Editing a minibinder against archaeal translation initiation factor 5A

The target is translation initiation factor 5A from Archaea: MPTKRTEIRNLDQGDYIMMDEEPCKITKMQVSSPGKHGSAKANITAEGLFDGKKRNMINPVDTKVDVPIVERKDGQVISISGTTVQLMDMETYDTFEVKVTDESKLDKLTEGEETTYMEAVDKKKII

The starting binder is a helical minibinder of 68 residues: DRLGRLMDELAEMLEELKSRGLQEKYMPAQEAFLERQEAVDSDEDYADIAEEILAFFKAKLAEEAANQ

Backbone model:
Amino acid sequence: MPTKRTEIRNLDQGDYIMMDEEPCKITKMQVSSPGKHGSAKANITAEGLFDGKKRNMINPVDTKVDVPIVERKDGQVISISGTTVQLMDMETYDTFEVKVTDESKLDKLTEGEETTYMEAVDKKKII
Amino acid sequence: DRLGRLMDELAEMLEELKSRGLQEKYMPAQEAFLERQEAVDSDEDYADIAEEILAFFKAKLAEEAANQ
Repeated sequence: MPTKRTEIRNLDQGDYIMMDEEPCKITKMQVSSPGKHGSAKANITAEGLFDGKKRNMINPVDTKVDVPIVERKDGQVISISGTTVQLMDMETYDTFEVKVTDESKLDKLTEGEETTYMEAVDKKKII
Repeated sequence: DRLGRLMDELAEMLEELKSRGLQEKYMPAQEAFLERQEAVDSDEDYADIAEEILAFFKAKLAEEAANQ
């Protein structure tokens, strides 16, 4: 479930990558070709899916990295208390809490209605 | 092989910034330089920008050490 392994050369902008144990989405990626004597290197900028922090790395394109498995699931809003929202997954009926600090997203949630949430590496957020 | 050498040095510099907890502080600068590198068409111009980045971060690391 949590991750799969690949080489950086197989990734591009919009793909997912694990950086510092956080699932991230690549926002920029540039590959430099250092002529005939060196290996190509990728300069990657990515943003953490759950912590929102930007990160960067430069590594050869044949560097192996982990790619998080990212799922989009449906949950029913059970309760809203401040910024804490309780959801129930519509397939498993498991319940859990997520934080929603974005006021525009929080204002659009309604108890009893379904919403989509993202799950990666046991972390969850409403999208 | 100037570009390869500069990119190796830049990779080491970024790891140094990260090990010192400075990655987030200098992320805006790194993004600005990457954007400039994306805009050029030649390896020579790309390498020139990489050299500029290295000089910038070397100066910033020396500045951070002096303030400890």

The site lies mostly on the target's strands, taking in T27, K28, Q30 and V31, then K41, A42, N43 and T45, then G52 through N56 and I58. S32 and S33 adjoin it in a loop. This surface mixes positive charges and neutral polar groups with a few hydrophobic side chains.

All structures and outcomes described here come from computation, with nothing measured in the laboratory. Each design is compared with the reference, the best binder so far, and an edit is carried forward only if it improves on it. The first reference is the starting binder, which cannot be placed on the target with confidence.

1. What happens when K18→E reverses a charge in the binder's first helix? With the reference's position uncertain, K18 has no identifiable partner on the target. Predicted affinity is lower, and the edit is dropped. The new design cannot be placed reliably either, so contacts do not explain the loss. Adding negative charge does not automatically help, even against a site rich in lysine.

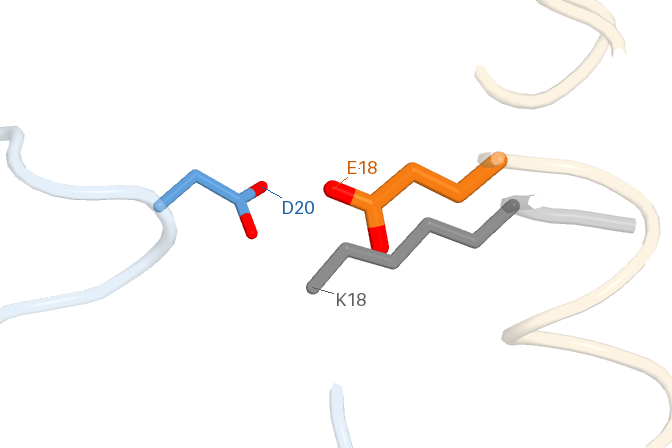
The binder edit K18→E, with the old side chain in gray, the new one in orange and target D20 in blue. Here and below, any dashes link polar atoms that lie close in one sampled model; the text counts only contacts that most of the models share.

2. Does a longer acid, D43→E, matter in the binder's third helix? What D43 touches in the reference is unknown. The edit is predicted to be tolerated, but it brings no gain and D43 stays. The binding mode remains unsettled. Both residues carry a carboxylate, which may be why one extra methylene makes little difference.

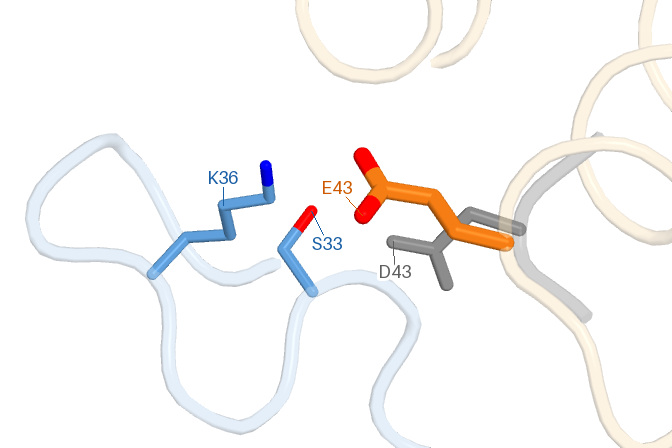
The binder edit D43→E, shown with target S33 and K36.

3. How does the same exchange fare in the first helix, as D8→E? Binder D8 has no contact that can be trusted at this stage. Predicted affinity is about the same, and the reference stands. No partner can be assigned to E8 either. Glutamate generally suits a helix better than aspartate, but that preference yields no evident benefit here.

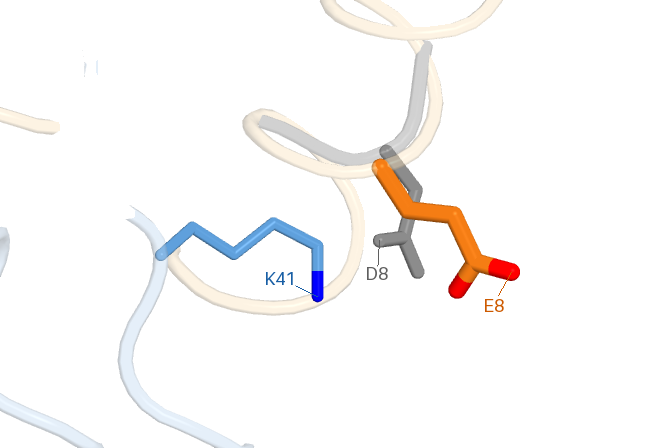
The binder edit D8→E, shown with target K41.

4. What if L14→R puts a positive charge in place of a hydrophobic side chain in the first helix? Whether binder L14 meets the target in the reference is unclear. The edit is predicted to be damaging and is discarded. There is still no dependable model of the complex. Leucine often packs between helices or against a partner, and arginine may be a poor substitute in either role.

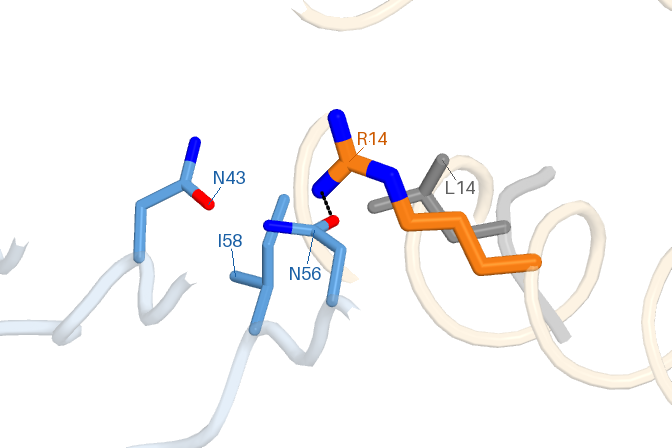
The binder edit L14→R, shown with target N43, N56 and I58.

5. Does an aromatic ring at the binder's N terminus, D1→Y, change anything? D1 sits in a loop and has no established target contact. Predicted affinity is essentially unchanged, so the edit is not kept. The binder's position stays in doubt. Chain ends are often mobile, which could explain why so different a side chain has so little effect.

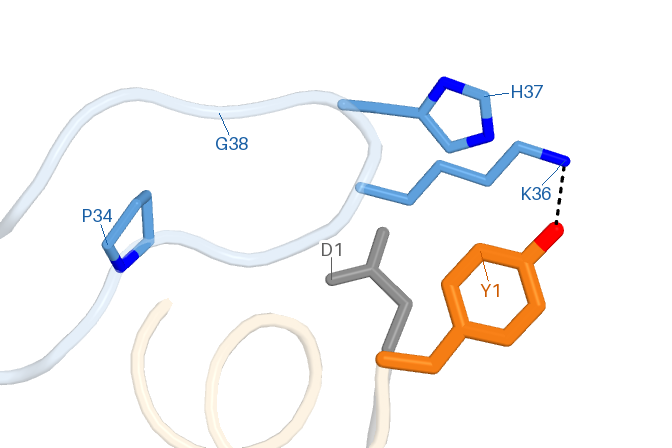
The binder edit D1→Y, shown with target P34, K36, H37 and G38.

6. How does lysine compare with leucine in the first helix, as L14→K? Binder L14 again has no known partner on the target. This design has lower predicted affinity, and leucine remains. K14 cannot be assigned contacts. Since arginine and lysine both lose ground, the position may need a hydrophobic side chain or may simply disfavor positive charge.

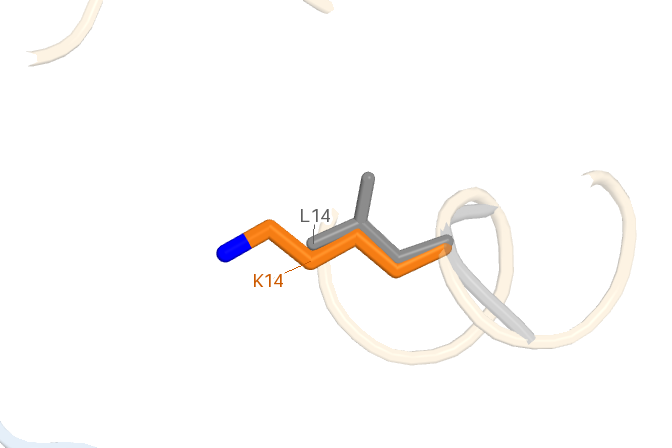
The binder edit L14→K, with the old binder overlaid on the new pose and no target residue near enough to draw.

7. What does Q30→E do in the binder's second helix? The surroundings of binder Q30 in the complex are undetermined. The edit is predicted to be damaging, and the reference is retained. The design has no settled orientation on the target. Glutamate is close to glutamine in shape, so the likely cost is the added charge or the loss of the amide's hydrogen bond donor.

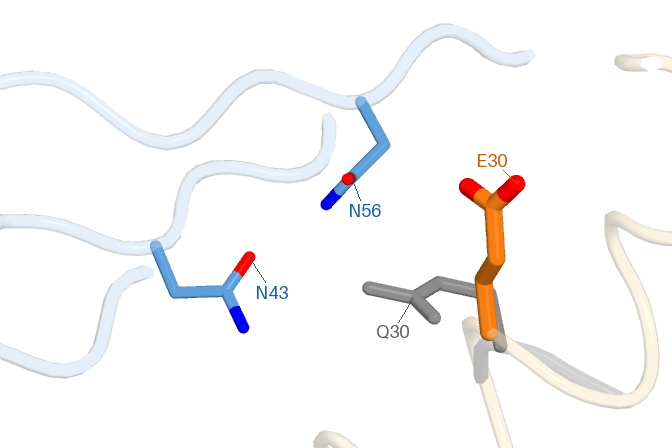
The binder edit Q30→E, shown with target N43 and N56.

8. What follows when D8→N removes a charge from the first helix? Binder D8 still cannot be paired with any target residue. The amide is predicted to be tolerated, with no advantage, and is not carried forward. Its own contacts are just as uncertain. With aspartate, glutamate and asparagine faring alike, neither length nor charge at this position seems decisive in the starting binder.

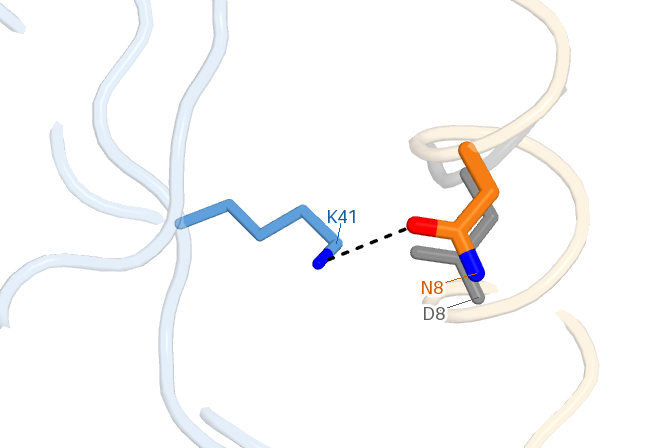
The binder edit D8→N, shown with target K41.

9. How does the first helix respond to an aromatic residue, K18→Y? No target contact is established for binder K18. Predicted affinity is lower, so lysine stays. The modelled complex is again too uncertain to supply a reason. Glutamate and tyrosine both remove a flexible, positively charged side chain, which suggests that one of those properties is useful here.

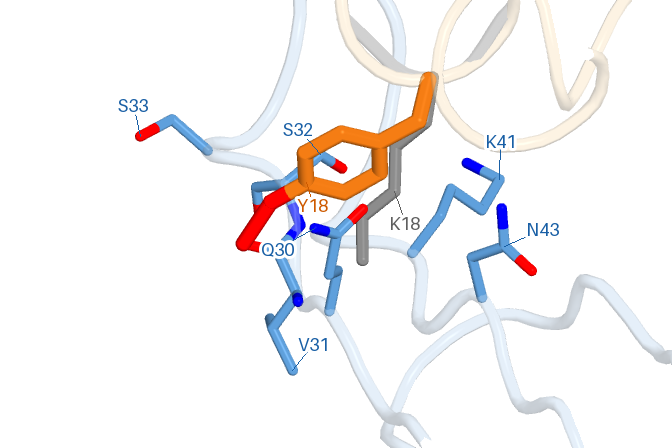
The binder edit K18→Y, with the old binder overlaid on the new pose, shown with target Q30, V31, S32, S33, K41 and N43.

10. What comes of trading a ring for a charge in the third helix, with Y46→R? The reference offers no reliable partners for binder Y46. Predicted affinity stays about level, and tyrosine is retained. The new design also lacks a defined interface, so the result says little about what this position would need within one.

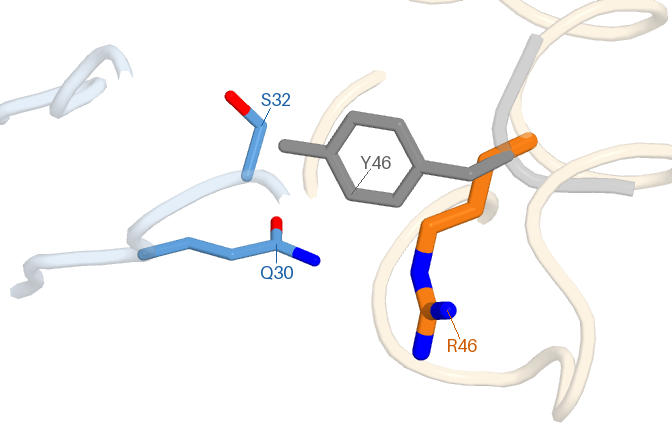
The binder edit Y46→R, shown with target Q30 and S32.

11. Does Q23→D, a short acid early in the second helix, make a difference? Nothing firm can be said about what binder Q23 touches. The edit is predicted to be tolerated and leaves the reference in place. Aspartate is generally accommodated near the start of a helix, which may account for this, though its target contacts are unresolved.

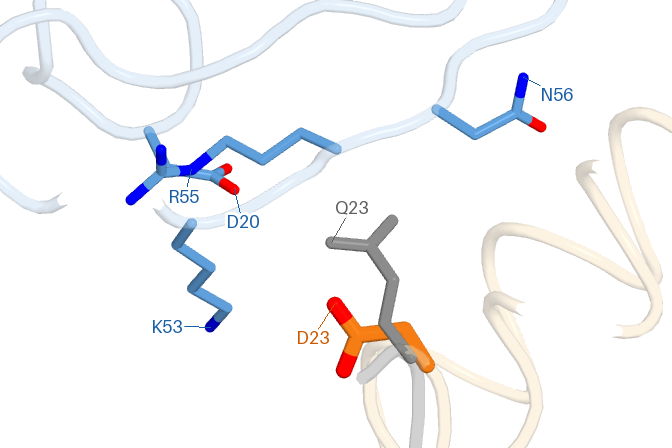
The binder edit Q23→D, shown with target D20, K53, R55 and N56.

12. What if the binder's second helix takes a tyrosine, through Q30→Y? As before, binder Q30 has no assignable contacts. The edit is predicted to be advantageous, and this design becomes the reference. The binder now has a credible position on the target, with Y30 hydrogen bonding to target N43 and resting against target N56. A neutral side chain with both a packing surface and a hydroxyl plausibly suits these two amides better than glutamine or glutamate does.

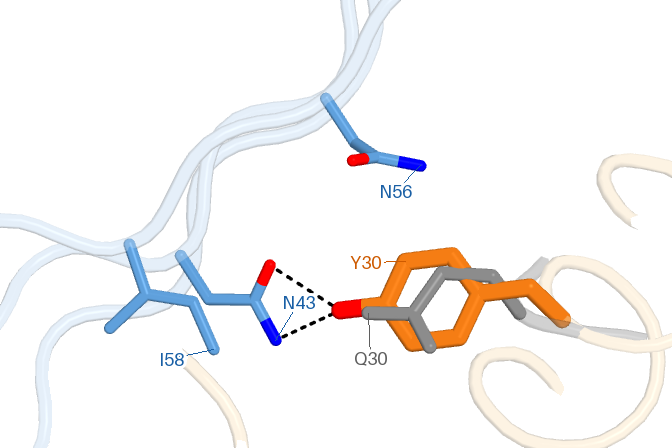
The binder edit Q30→Y, shown with target N43, N56 and I58.

13. What is the effect of M27→Q, about a turn away on the same helix? Binder M27 lies against target K54, R55 and N56. Predicted affinity is higher, and the new reference carries both Q27 and Y30. Q27 itself makes no persistent target contact, but the binder shifts. Its L3 and M7 now pack against target Q30, and M7 also meets target V31. Binder M7 leaves target I58, binder L14 leaves target N56, and the salt bridge from binder K18 to target D20 is lost. The gain probably comes from this reseating, which methionine may have hindered by favoring the earlier position.

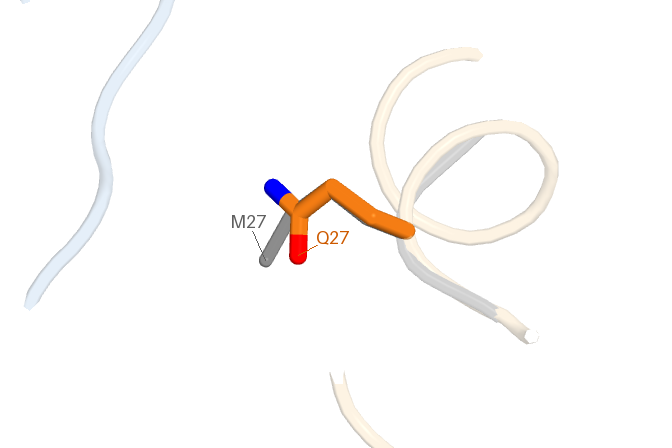
The binder edit M27→Q, with the old binder overlaid on the new pose and no target residue near enough to draw.

14. How does shortening an acid in the second helix, E35→D, turn out? Binder E35 packs alongside target K54. The edit is predicted to be damaging, so E35 stays. D35 forms a salt bridge with target K54 and binder D8 gains packing against target K41, while binder E38 loses its contact with target T45. That loss, or aspartate's weaker preference for helices, may outweigh the gains. A new salt bridge does not by itself make a better design.

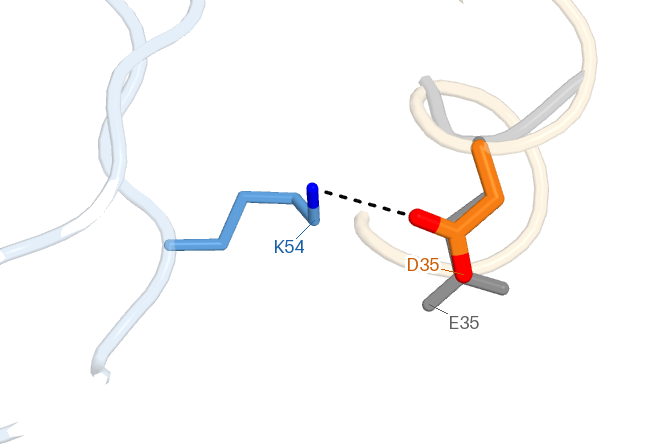
The binder edit E35→D, shown with target K54.

15. What happens when Y30→N replaces the ring with a small amide? In the current reference, binder Y30 both packs against target N56 and hydrogen bonds to it. Predicted affinity is far higher, making this design the reference. N30 keeps a hydrogen bond to N56 without the ring's packing. Along the second helix, binder Q27, L34 and E38 gain packing against target K53, R55 and K54, respectively. Packing is lost between binder M7 and target K41, binder L34 and target K54, and binder Y46 and target N43. A short, neutral side chain may let the helix settle better than the longer glutamine, glutamate or tyrosine allows. Asparagine is tested only alongside Q27, however, so its benefit may depend on that edit.

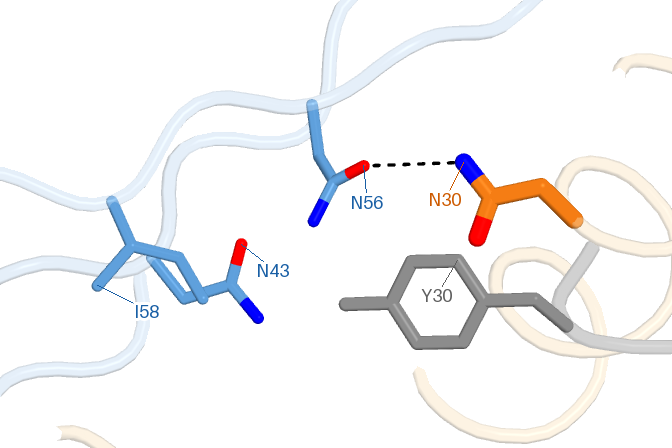
The binder edit Y30→N, shown with target N43, N56 and I58.

16. What does trimming a ring from the third helix do, as Y46→A? Binder Y46 lies against target K28 and Q30 and hydrogen bonds to target N43. The edit is predicted to be severely damaging and is rejected. A46 only grazes target Q30. Binder M7 loses target V31 and gains K41, binder Q27 loses target K53, and binder L34 regains target K54. Alanine can supply neither the ring's broad surface nor its hydroxyl, which likely unsettles the wider interface. The earlier tolerance of arginine here belongs to a binder with no defined placement, where tyrosine may not yet have had this role.

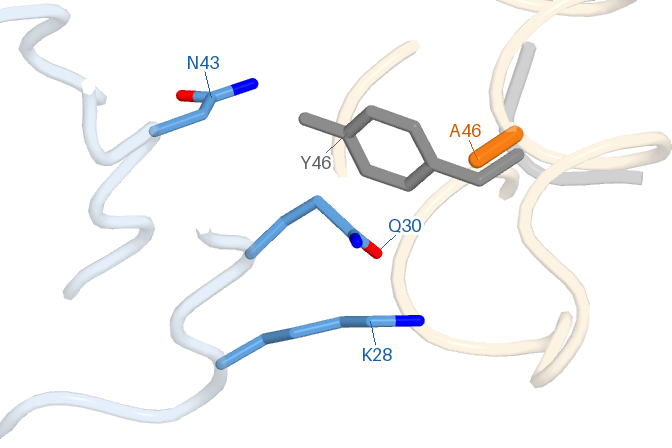
The binder edit Y46→A, shown with target K28, Q30 and N43.

The best design overall is design 15, with far higher predicted affinity than the start and a confidently modelled interface. It carries M27→Q and Q30→N, the latter reached by way of tyrosine.

Its sequence is: DRLGRLMDELAEMLEELKSRGLQEKYQPANEAFLERQEAVDSDEDYADIAEEILAFFKAKLAEEAANQ

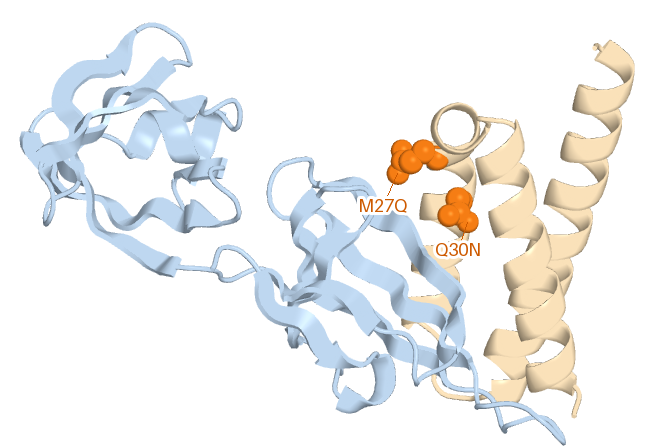
The whole final complex, with the target in pale blue, the binder in pale orange and the side chains that differ from the start as orange spheres.

For this target, the predictions favor hydrophobic side chains along the binder's first helix. L3 meets target Q30 and S32, M7 spreads over target Q30, V31, S32, A42 and N43, and L10, A11 and L14 gather around target I58. Beside them, binder D8 forms a salt bridge with target K41. Most of these roles rest on the modelled structure alone.

On the second helix, the predictions favor neutral polar residues at positions 27 and 30. Binder N30 hydrogen bonds to target N56, while Q27 packs against target K53 and hydrogen bonds to the backbone of K54. Binder L34 covers target T45, R55 and N56. The long acids E31, E35 and E38 lie against target K54, with E38 forming a salt bridge to it and a hydrogen bond to target T27. Binder Q37 and V40 add backbone hydrogen bonds with target K28. On the third helix, D43 hydrogen bonds to target Q30, and position 46 favors tyrosine, which can both pack against the strands and bond to target N43.

The predictions argue most strongly against cutting binder Y46 down to alanine, and also against shortening E35 to aspartate. In the starting binder, where contacts offer no explanation, they disfavor positive charge at position 14, glutamate at 30, and glutamate or tyrosine at 18. Overall, they favor side chains that appear to let the whole binder sit well on the strands, even when the edited residue itself touches less of the target.